Sequential optimisation of an antibody Fv against a bacterial RidA family protein

The target was a RidA family protein from Bacteroidota, and the sequence used may represent only one domain of it. Members of this family are best known for clearing reactive enamine and imine intermediates of amino acid metabolism.

The target sequence was: MQKQSFDPWVWGKSTNSAQAVEVTDVKGTLYCSGQVAIDENGVPSNEDMRSQLIQTIKNLEKLISESGYESKNIVRLNVYTTSVNDFFSTCMDVYVPFLKTNGIEQATTLLEVKGLFATLTVELEATVVK

The binder was an antibody Fv, with its heavy chain variable domain (HC) and light chain variable domain (LC) each numbered sequentially from its first residue.

The starting sequence was: VH: QVQLTESGPGLVAPSQSLSITCTVSGFSLTFADDHWVRQPPGKGLEWLVVIDTRGKKYYNSALKSRLSISKDNSKSQVFLKMNSLQTDDTAMYYCARDDYNEYWGQGTTLTVSS VL: DIELTQSPATLSVTPGDSVSLSCRASQSLGYFLHWYQQKSHESPRLLIKYAKASTSGIPSRFSGSGSGTDFTLSINSVETEDFGMYFCQQGYLAPYTFGGGTKLEIK

The two are predicted to dock like this:
């Protein structure tokens, strides 16, 4: 499997993502359902957005690992949040280290949505390759 | 924890070239952006250059023709070169590493004088 | 290049005063504006990232506000260790320029 990132515009660097990611010689593709802060018994978190993101990342990493894939090979990561302002002000010290420590070079769409499941405030949707 | 240490020549004559090395130590991961910033005596901060995690480089517009940056991830070193030094290049030179947690070196002084 | 204009250039206050420092950008930055403190003979220290996000180890008396082109760093009840230089930096579009700084000094 070969990956290549494309960043044709200078402003794209600020997005903590690549403008495009090309993959070739792929052995497999994992399409993850959106992950949220729900525990193993299906109970949604009542914690703040930052705590929800921490739990969401743990759920996503578990899903990827148990599927025989690696988080470093996330090629697309979509972010859905009920508040872009709250995400940037409270979550970036979790989100950016998650990307950097795993060496993730991904395409991203980050969107503000009116609501997520129950009272949840953040959701991550990954596509992973091998 | 994470430490950045700049090493450079200290005193250089005009028209010569500057080479500064930033050495990163600690348990920091290698997936970070590496910046150089300078500060002339008694003046503000001037951003110079970054090399990102993919190796893409972005330069100060006024200094681009004189600057180069490179890194060696296996040695945790970042290198700054600047050509055609003039006396107004006299400054404290800092390296900084950004993986959201921002780390700065103590700086190294460059004096450009005949 | 994006220009950042900081005002005032110097702000003289007594410990215990509350102050606001301004940074104005020549074009919209969204939330990509960062604030630094620099004390005499020290390296810069990141205070606020993404306009409003506190960084680890920064006292709660420091807060950031604003978006787009107008940004403010607020210091509630200035302490003696807070005197020094304050810089804003934009992180939206390279070159990642700094503002000219505001000096916070004892009255």
């Amino acid at each position: 499997m070969q990956k290549q990132s494309f960043d044709p515009w200078v402003w794209g660097k600020s997005t903590n993502s690549a403008q495009a990611v090309e993959v070739t010689d792929v052995k497999g593709t994992l399409y993850c359902s959106g992950q949220v802060a729900i525990d193993e018994n299906g109970v949604p978190s009542n914690e703040d957005m930052r705590s929800q993101l921490i739990q969401t990342i743990k759920n996503l990493e578990k899903l990827i690992s148990e599927s025989g894939y690696e988080s470093k090979n996330i090629v697309r990561l979509n972010v859905y949040t009920t508040s872009v302002n709250d995400f940037f002000s409270t979550c970036m010290d979790v989100y950016v280290p998650f990307l950097k420590t795993n060496g993730i070079e991904q395409a991203t769409t980050l969107l503000e949505v009116k609501g997520l499941f129950a009272t949840l405030t953040v959701e991550l949707e990954a596509t992973v390759v091998k | 924890q994470v430490q950045l240490t700049e090493s450079g020549p200290g005193l250089v004559a005009p028209s010569q070239s500057l080479s500064i090395t930033c050495t990163v130590s600690g348990f920091s991961l290698t997936f970070a952006d590496d910046h150089w910033v300078r500060q002339p005596p008694g003046k503000g901060l001037e951003w110079l250059v970054v090399i990102d995690t993919r190796g893409k480089k972005y330069y100060n517009s006024a200094l681009k023709s004189r600057l180069s940056i490179s890194k060696d991830n296996s040695k945790s070193q970042v290198f700054l070169k600047m050509n055609s030094l003039q006396t107004d290049d006299t400054a404290m030179y800092y390296c900084a590493r950004d993986d959201y947690n921002e780390y700065w070196g103590q700086g190294t002084t460059l004096t450009v004088s005949s | 290049d994006i220009e950042l204009t900081q005002s005032p250039a110097t702000l003289s206050v007594t410990p215990g005063d509350s102050v606001s420092l301004s940074c104005r950008a020549s074009q919209s930055l969204g939330y990509f504006l960062h604030w630094y403190q620099q004390k005499s003979h020290e390296s810069p220290r990141l205070l606020i990232k993404y306009a409003k996000a506190s960084t680890s180890g920064i006292p709660s008396r420091f807060s950031g506000s604003g978006s787009g082109t107008d940004f403010t760093l607020s210091i509630n009840s200035v302490e003696t260790e807070d005197f020094g230089m304050y810089f804003c930096q934009q992180g939206y579009l390279a070159p990642y320029t700094f503002g000219g700084g505001t000096k916070l000094e004892i009255k």

The site on the target combined two helical stretches, one around Val10 to Ser14 and the other from Asn85 to Lys100, with neighbouring loops that included Asp7, Gly103 and Glu105. It offered a mixed surface: lysines at 13 and 100, acidic residues at 7, 93 and 105, and nonpolar patches formed by Val10, Trp11, Phe88, Met92, Val96 and Pro97. In the starting model, HC Asp33 paired with both lysines, HC Arg54 paired with Asp7, and tyrosines from both chains covered much of the nonpolar surface. All structures and binding effects described here were computed, and only experiments could confirm them. Each variant was compared with the parent sequence, meaning the best design up to that point, and replaced it only if predicted to be better.

The first variant combined HC p.Tyr58Gln in CDR-H2 with LC p.Phe32Trp in CDR-L1. In the parent sequence, HC Tyr58 lay against the target's Val10 and Lys13, while LC Phe32 covered Ser14 and Phe88. Computed binding went down sharply, and the parent sequence was retained. Neither new side chain was placed with confidence, so the loss could not be divided between them. Glutamine lacks the aromatic ring of tyrosine and tryptophan is bulkier than phenylalanine, so either swap may have contributed.

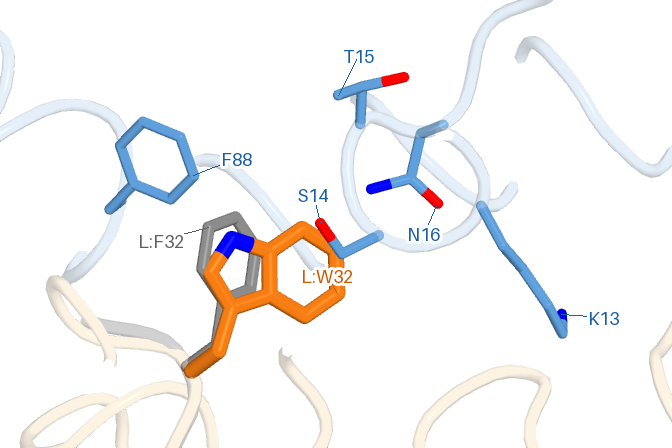
LC p.Phe32Trp near target residues Lys13, Ser14 and Phe88, laid onto the earlier design's pose, with the old side chain in gray, the new one in orange and the target's residues in blue. Only one of the repeated predictions is pictured each time, with dashes for its possible hydrogen bonds; the text follows the consensus of the predictions, so the two can differ.

The next variant carried a single swap in CDR-H3, HC p.Tyr100Asp. The tyrosine had rested on the target's Met92, Asp93, Val96 and Pro97. The swap was predicted to be strongly deleterious, and the parent sequence stood. HC Asp100 reached only Pro97 and Thr101, although the backbone of HC Asp98 gained a hydrogen bond to the target's Lys100. The likely reason is that a small, charged side chain could not replace the broad aromatic surface of tyrosine.

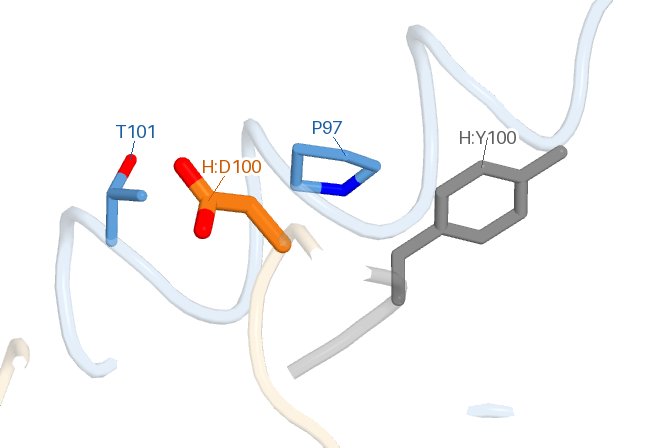
HC p.Tyr100Asp near target residues Pro97 and Thr101, with the old binder laid onto the new pose.

HC p.Arg54Trp and HC p.Tyr100Phe were then introduced together. HC Arg54, in CDR-H2, formed a salt bridge with the target's Asp7 and lay along Glu105; HC Tyr100 made the contacts already described. The modelled interface deteriorated greatly, and the pair was not carried forward. Neither replacement had a reliable modelled position. Tryptophan cannot supply the positive charge that arginine offered to Asp7, which may explain part of the loss, but the effect of the phenylalanine remained unresolved.

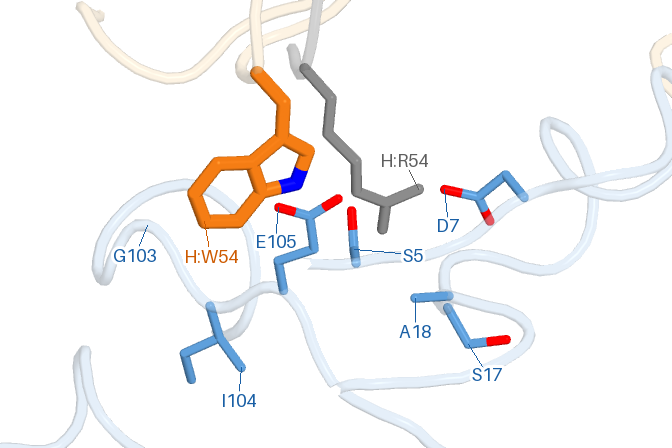
HC p.Arg54Trp near target residues Asp7, Ala18 and Glu105.

Another variant placed HC p.Arg54His beside HC p.Lys56Arg, both in CDR-H2. Besides the arginine contacts above, the parent sequence had a hydrogen bond from the side chain of HC Lys56 to the backbone of Asp7. The combination was predicted to be neutral, so the parent sequence was kept. HC His54 retained contact with Glu105, while HC Arg56 formed salt bridges with both Asp7 and Glu105. The backbone of HC Asp98 also bonded to Lys100, and HC Tyr58 lost its contact with Val10. The new arginine may have compensated for the charge given up at position 54.

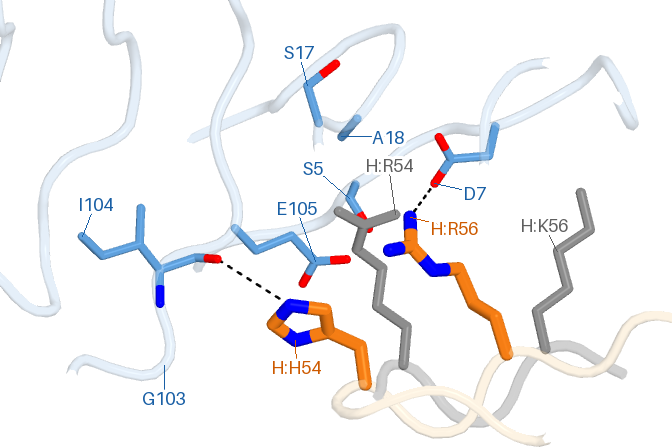
HC p.Arg54His and HC p.Lys56Arg near target residues Asp7, Ser17 and Glu105.

In the following variant, HC p.Phe31Asn in CDR-H1 was joined by LC p.Ala53Ile in CDR-L2. HC Phe31 had lain against the target's Lys100 and Gly103, and LC Ala53 against Ser89. Computed binding went up clearly, and both swaps entered the parent sequence. HC Asn31 made only marginal contact with Lys100, Thr101 and Gly103, whereas LC Ile53 spread across Ser89, Thr90 and Asp93. The larger aliphatic side chain probably helped by covering more of the helix, though the two swaps were not separated.

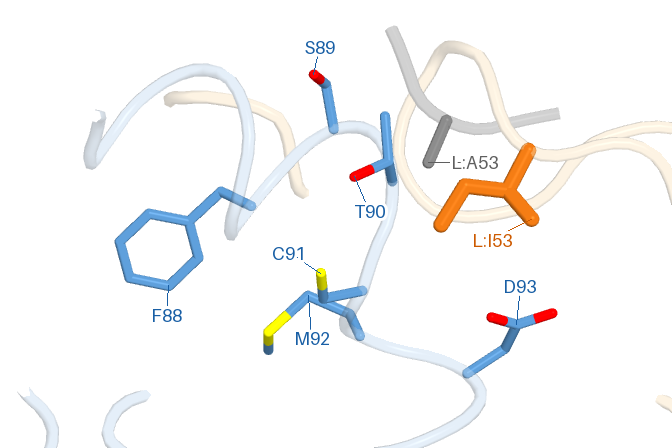
LC p.Ala53Ile near target residues Ser89, Thr90 and Asp93.

HC p.Tyr100Lys and LC p.Tyr92Phe were tested next. In the new parent model, HC Tyr100 touched Asp93 and Pro97 only lightly, and the backbone of LC Tyr92, in CDR-L3, was hydrogen-bonded to Ser14. This pair was also predicted to be neutral and was left out. HC Lys100 lay against Pro97, LC Phe92 kept the backbone bond, and HC Asp98 gained both a backbone hydrogen bond and a salt bridge to the target's Lys100. The long carbon chain of lysine may have preserved some of the contact that tyrosine had provided.

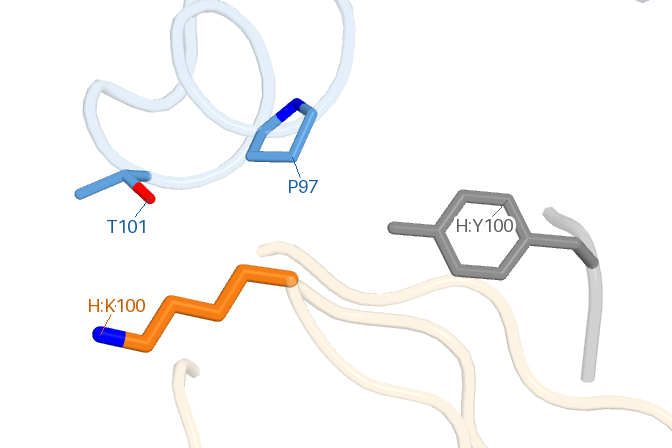
HC p.Tyr100Lys near target residues Pro97 and Thr101, with the old binder laid onto the new pose.

HC p.Arg54His was then examined alone. In this parent model, the arginine side chain was hydrogen-bonded to the backbone of the target's Ile104 and lay against Glu105. The swap was predicted to be deleterious, and arginine stayed. HC His54 remained against Glu105 and formed a hydrogen bond with it. Histidine is shorter and largely uncharged near neutral pH, so it was probably a weaker partner for this acidic edge of the target.

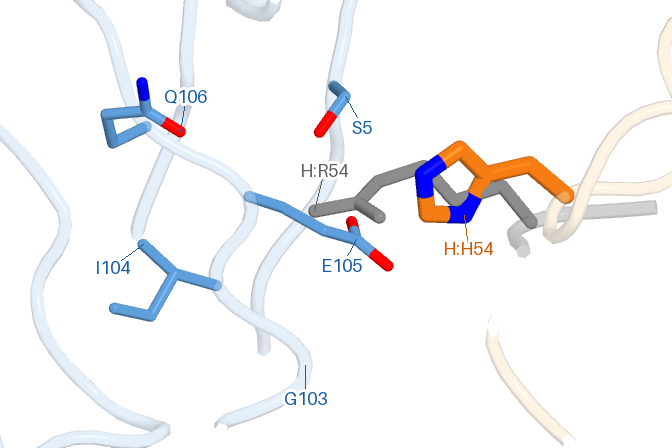
HC p.Arg54His near target residues Gly103, Ile104 and Glu105.

HC p.Tyr100Lys returned in combination with LC p.Gly91Ser in CDR-L3. HC Tyr100 still had only light contact with Asp93 and Pro97, and LC Gly91 scarcely met Ser14. Computed binding went down, and neither swap was adopted. HC Lys100 again lay against Pro97, HC Asp98 again gained its two interactions with the target's Lys100, and LC Ser91 touched Ser14 no more than glycine had. These contacts did not account for the decline.

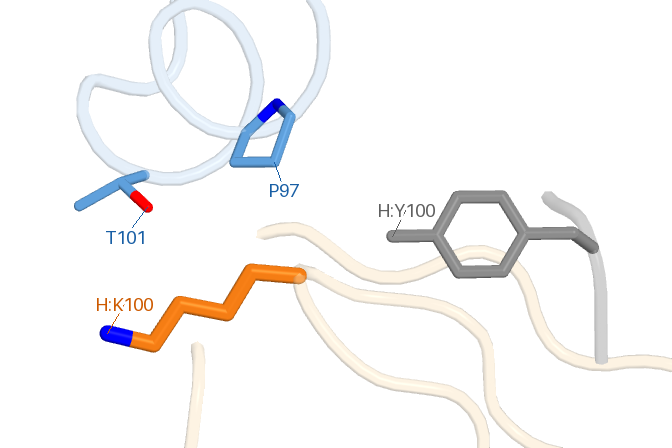
HC p.Tyr100Lys near target residues Pro97 and Thr101, with the old binder laid onto the new pose.

A single CDR-H3 swap followed, HC p.Asp99Asn, at a residue that formed a salt bridge with the target's Lys100. The modelled interface deteriorated, and the aspartate was retained. HC Asn99 lay against Lys100 and was hydrogen-bonded to Thr101, while the backbone of HC Asp98 also bonded to Lys100. Asparagine is similar in size to aspartate but uncharged, so the lost attraction to lysine was the probable cause.

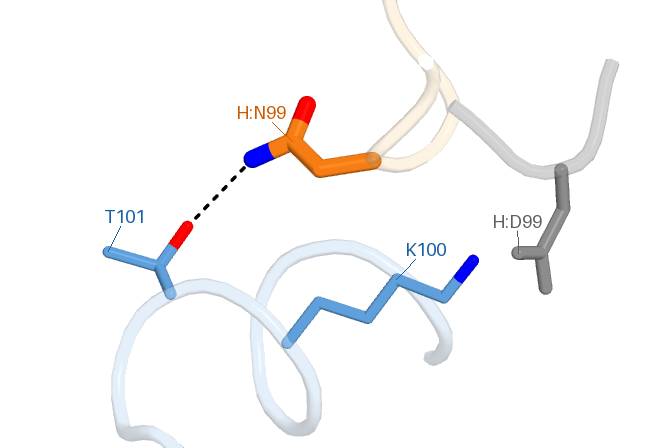
HC p.Asp99Asn near target residues Lys100 and Thr101, with the old binder laid onto the new pose.

In CDR-L1, LC p.Tyr31Leu replaced a tyrosine that lay across the target's Asn85, Phe88 and Ser89. The result was a large predicted loss of binding, and the parent sequence was unchanged. LC Leu31 still met Phe88 and Ser89 but no longer reached Asn85. Leucine is smaller and has neither an aromatic ring nor a hydroxyl group, which suggests that it was a poor substitute on this mixed surface.

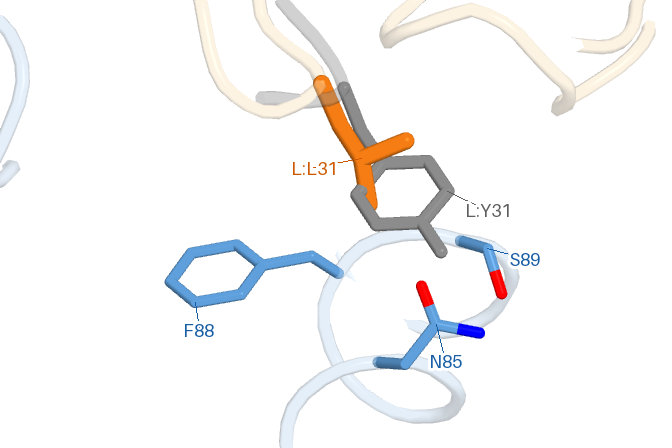
LC p.Tyr31Leu near target residues Asn85, Phe88 and Ser89.

Two CDR-L3 swaps, LC p.Gly91Ser and LC p.Ala94Pro, were made together. In the parent sequence, LC Gly91 made slight contact with Ser14 and LC Ala94 slight contact with Val10. The pair was predicted to be beneficial, and both became part of the parent sequence. LC Pro94 now lay firmly against Val10, while LC Ser91 remained marginal. Elsewhere, HC Asp52 formed a salt bridge with Lys13, and LC Tyr92 settled against Ser14. Proline's larger nonpolar surface may have suited Val10, although the share due to serine was not isolated.

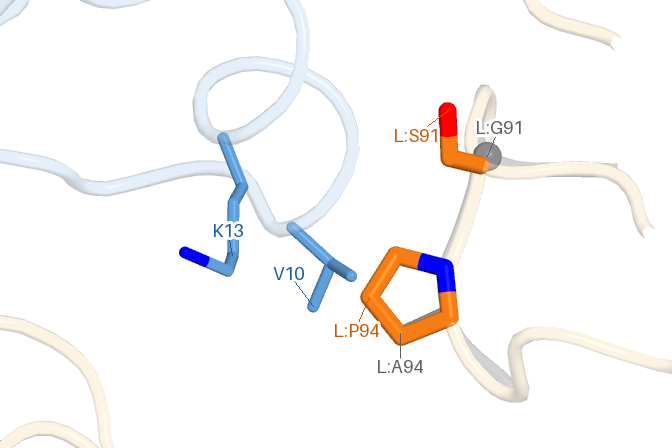
LC p.Gly91Ser and LC p.Ala94Pro near target residues Val10 and Lys13.

LC p.Lys52Leu and LC p.Ile53Val altered neighbouring positions in CDR-L2. LC Lys52 touched Ser89 only lightly, while LC Ile53 covered Ser89, Thr90 and Asp93. Computed binding fell by a large margin, and the parent sequence remained. LC Leu52 lay more fully against Ser89, but LC Val53 kept only slight contact with Ser89 and Asp93. The smaller valine probably covered less of the helix, yet the contribution of losing the lysine could not be separated.

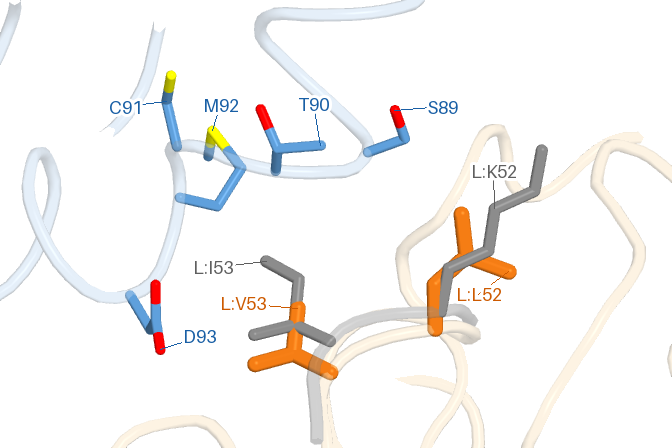
LC p.Lys52Leu and LC p.Ile53Val near target residues Ser89, Thr90 and Asp93.

LC p.Tyr92Phe was next tried by itself. LC Tyr92 lay against Ser14 and was hydrogen-bonded to it through its backbone. The swap was predicted to be neutral and was not carried forward. LC Phe92 preserved the backbone hydrogen bond but not the additional side-chain contact. Because the two residues differ only by a hydroxyl group, that group seemed to contribute little here.

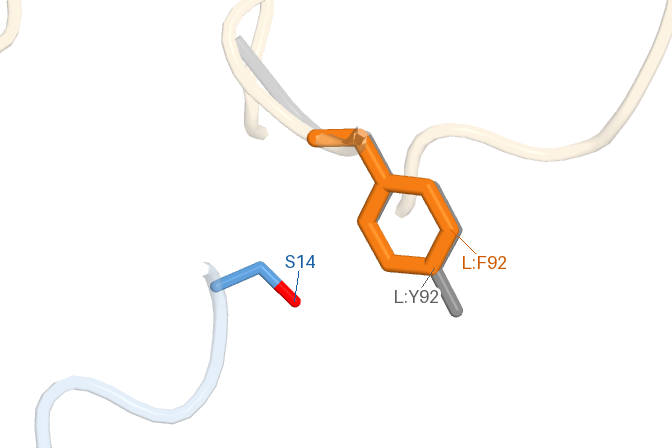
LC p.Tyr92Phe near target residue Ser14.

At the adjacent position, LC p.Ser91Asn replaced a serine that only grazed Ser14. The swap was predicted to be deleterious, and serine was kept. LC Asn91 touched Ser14 just as lightly, but contacts shifted elsewhere. HC Asn31 gained a side-chain hydrogen bond to the backbone of Lys100, HC Arg54 reached Ser5 and HC Tyr100 reached Met92. Against this, the salt bridges from HC Asp52 to Lys13 and from HC Asp99 to Lys100 disappeared, as did contact between LC Phe32 and Met92. This mixture gave no clear explanation.

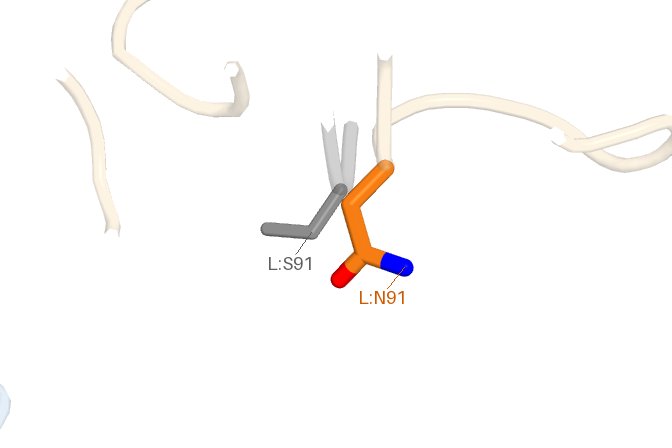
LC p.Ser91Asn, with no target residue close enough to be drawn.

LC p.Tyr96Glu changed the last CDR-L3 position studied, where the tyrosine lay against the target's Lys13. Computed binding went up, and glutamate joined the parent sequence. LC Glu96 formed a salt bridge with Lys13. HC Val50 also met Lys13, HC Arg54 met Ala18 and HC Tyr100 met Met92, whereas the salt bridges of HC Asp52 and HC Asp99 and the contact of LC Lys49 with Asp93 were lost. The opposite charges of glutamate and lysine offer a simple explanation for the gain.

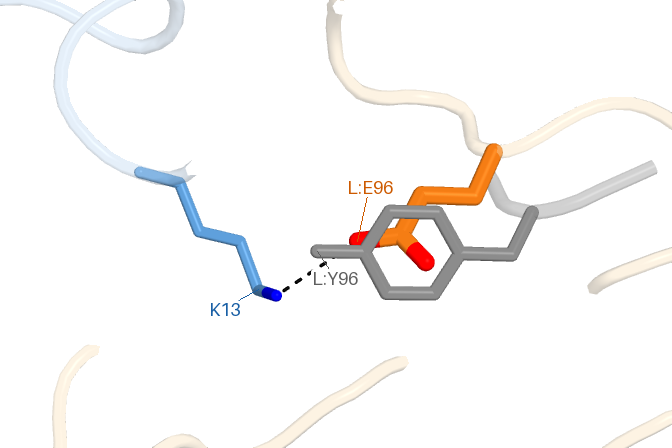
LC p.Tyr96Glu near target residue Lys13.

LC p.Asn94 was then modelled in place of proline, as the swap LC p.Pro94Asn. The proline now lay against Lys13. The modelled interface deteriorated severely, and proline was retained. LC Asn94 made only faint contact with Val10 and Lys13. HC Leu29 gained contact with Thr101 and LC Tyr92 with Ser14, but HC Val50 lost Lys13, HC Arg54 lost Ala18 and HC Tyr58 lost Val10. Polar asparagine was probably less suited than proline to this largely nonpolar contact.

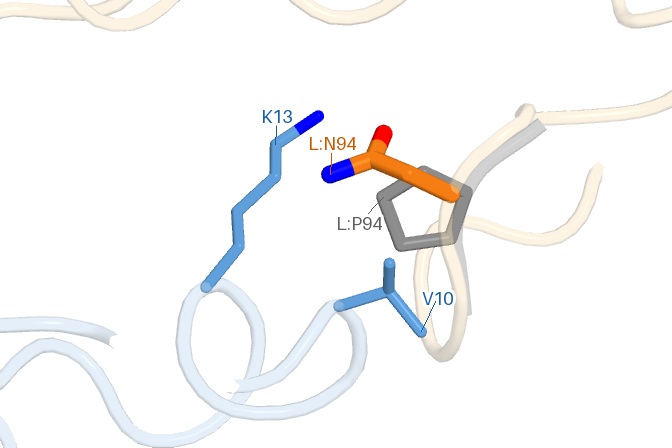
LC p.Pro94Asn near target residues Val10 and Lys13.

HC p.Arg54Leu was paired with LC p.Tyr50Thr in CDR-L2. HC Arg54 formed a salt bridge with Asp7, a side-chain hydrogen bond to the backbone of Ser17, and contacts with Ala18 and Glu105; LC Tyr50 lay against Met92. The pair was predicted to be highly deleterious, and the parent sequence was unchanged. HC Leu54 kept only Glu105, while LC Thr50 still met Met92. LC Tyr31 gained a hydrogen bond to Asn85 but lost contact with Ser89, and LC Pro94 lost Lys13. Leucine's lack of charge probably mattered, although the threonine may also have contributed.

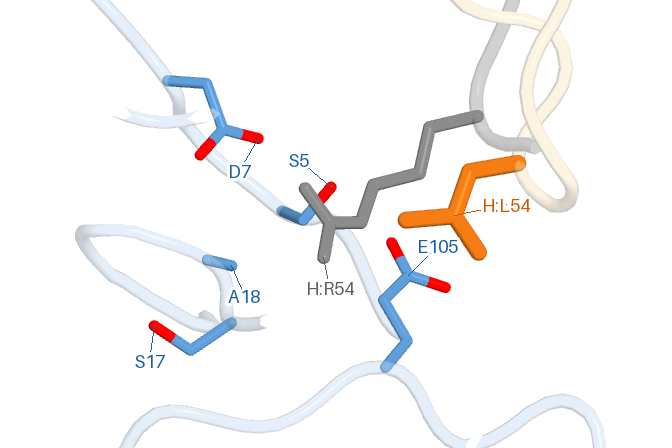
HC p.Arg54Leu near target residues Asp7, Ser17, Ala18 and Glu105.

The best design was therefore the parent sequence that contained HC p.Phe31Asn, LC p.Ala53Ile, LC p.Gly91Ser, LC p.Ala94Pro and LC p.Tyr96Glu. Its computed binding was far better than that of the starting sequence, and its interface was modelled with confidence.

The final sequence was: VH: QVQLTESGPGLVAPSQSLSITCTVSGFSLTNADDHWVRQPPGKGLEWLVVIDTRGKKYYNSALKSRLSISKDNSKSQVFLKMNSLQTDDTAMYYCARDDYNEYWGQGTTLTVSS VL: DIELTQSPATLSVTPGDSVSLSCRASQSLGYFLHWYQQKSHESPRLLIKYAKISTSGIPSRFSGSGSGTDFTLSINSVETEDFGMYFCQQSYLPPETFGGGTKLEIK

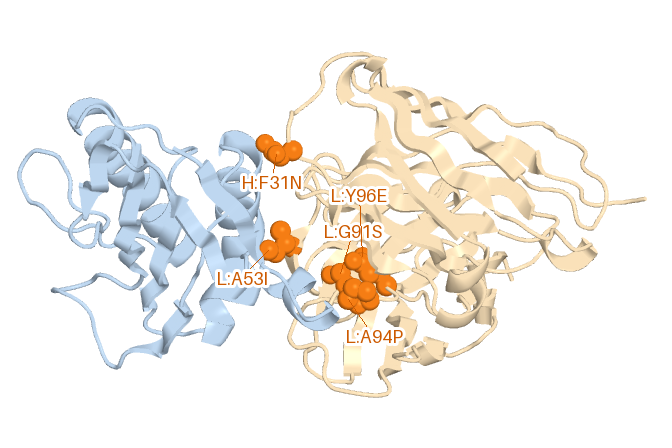
The whole final complex, with the target in pale blue, the binder in pale orange and the side chains that differ from the start shown as orange spheres.

Taken together, the predictions favored a binder that matched the target's charges and covered the nonpolar surface between them. At HC position 54, they favored arginine, facing Asp7 and Glu105: histidine alone was worse, and the variants containing tryptophan or leucine were much worse, though those two carried second swaps. Histidine was tolerated only alongside arginine at HC position 56. Around Lys13, an acid at LC position 96 was favored. HC Asp33 paired with Lys13 and Lys100 in the final model but was never varied. HC Asp99 was preferred to asparagine, even though its salt bridge was absent from the final model.

For the nonpolar and mixed surfaces, the predictions favored tyrosine over leucine at LC position 31 and proline over asparagine at LC position 94. A broad side chain appeared useful at HC position 100, where aspartate was very unfavorable and lysine gave mixed results in combinations. Isoleucine at LC position 53 was supported by its contacts, but only through paired swaps. LC position 92 accepted tyrosine or phenylalanine, while LC position 91 favored serine over asparagine for reasons the contacts did not reveal. The main features to avoid were the loss of positive charge opposite Asp7 and Glu105, an acid at HC position 100, and the replacement of well-packed side chains by smaller or more polar ones.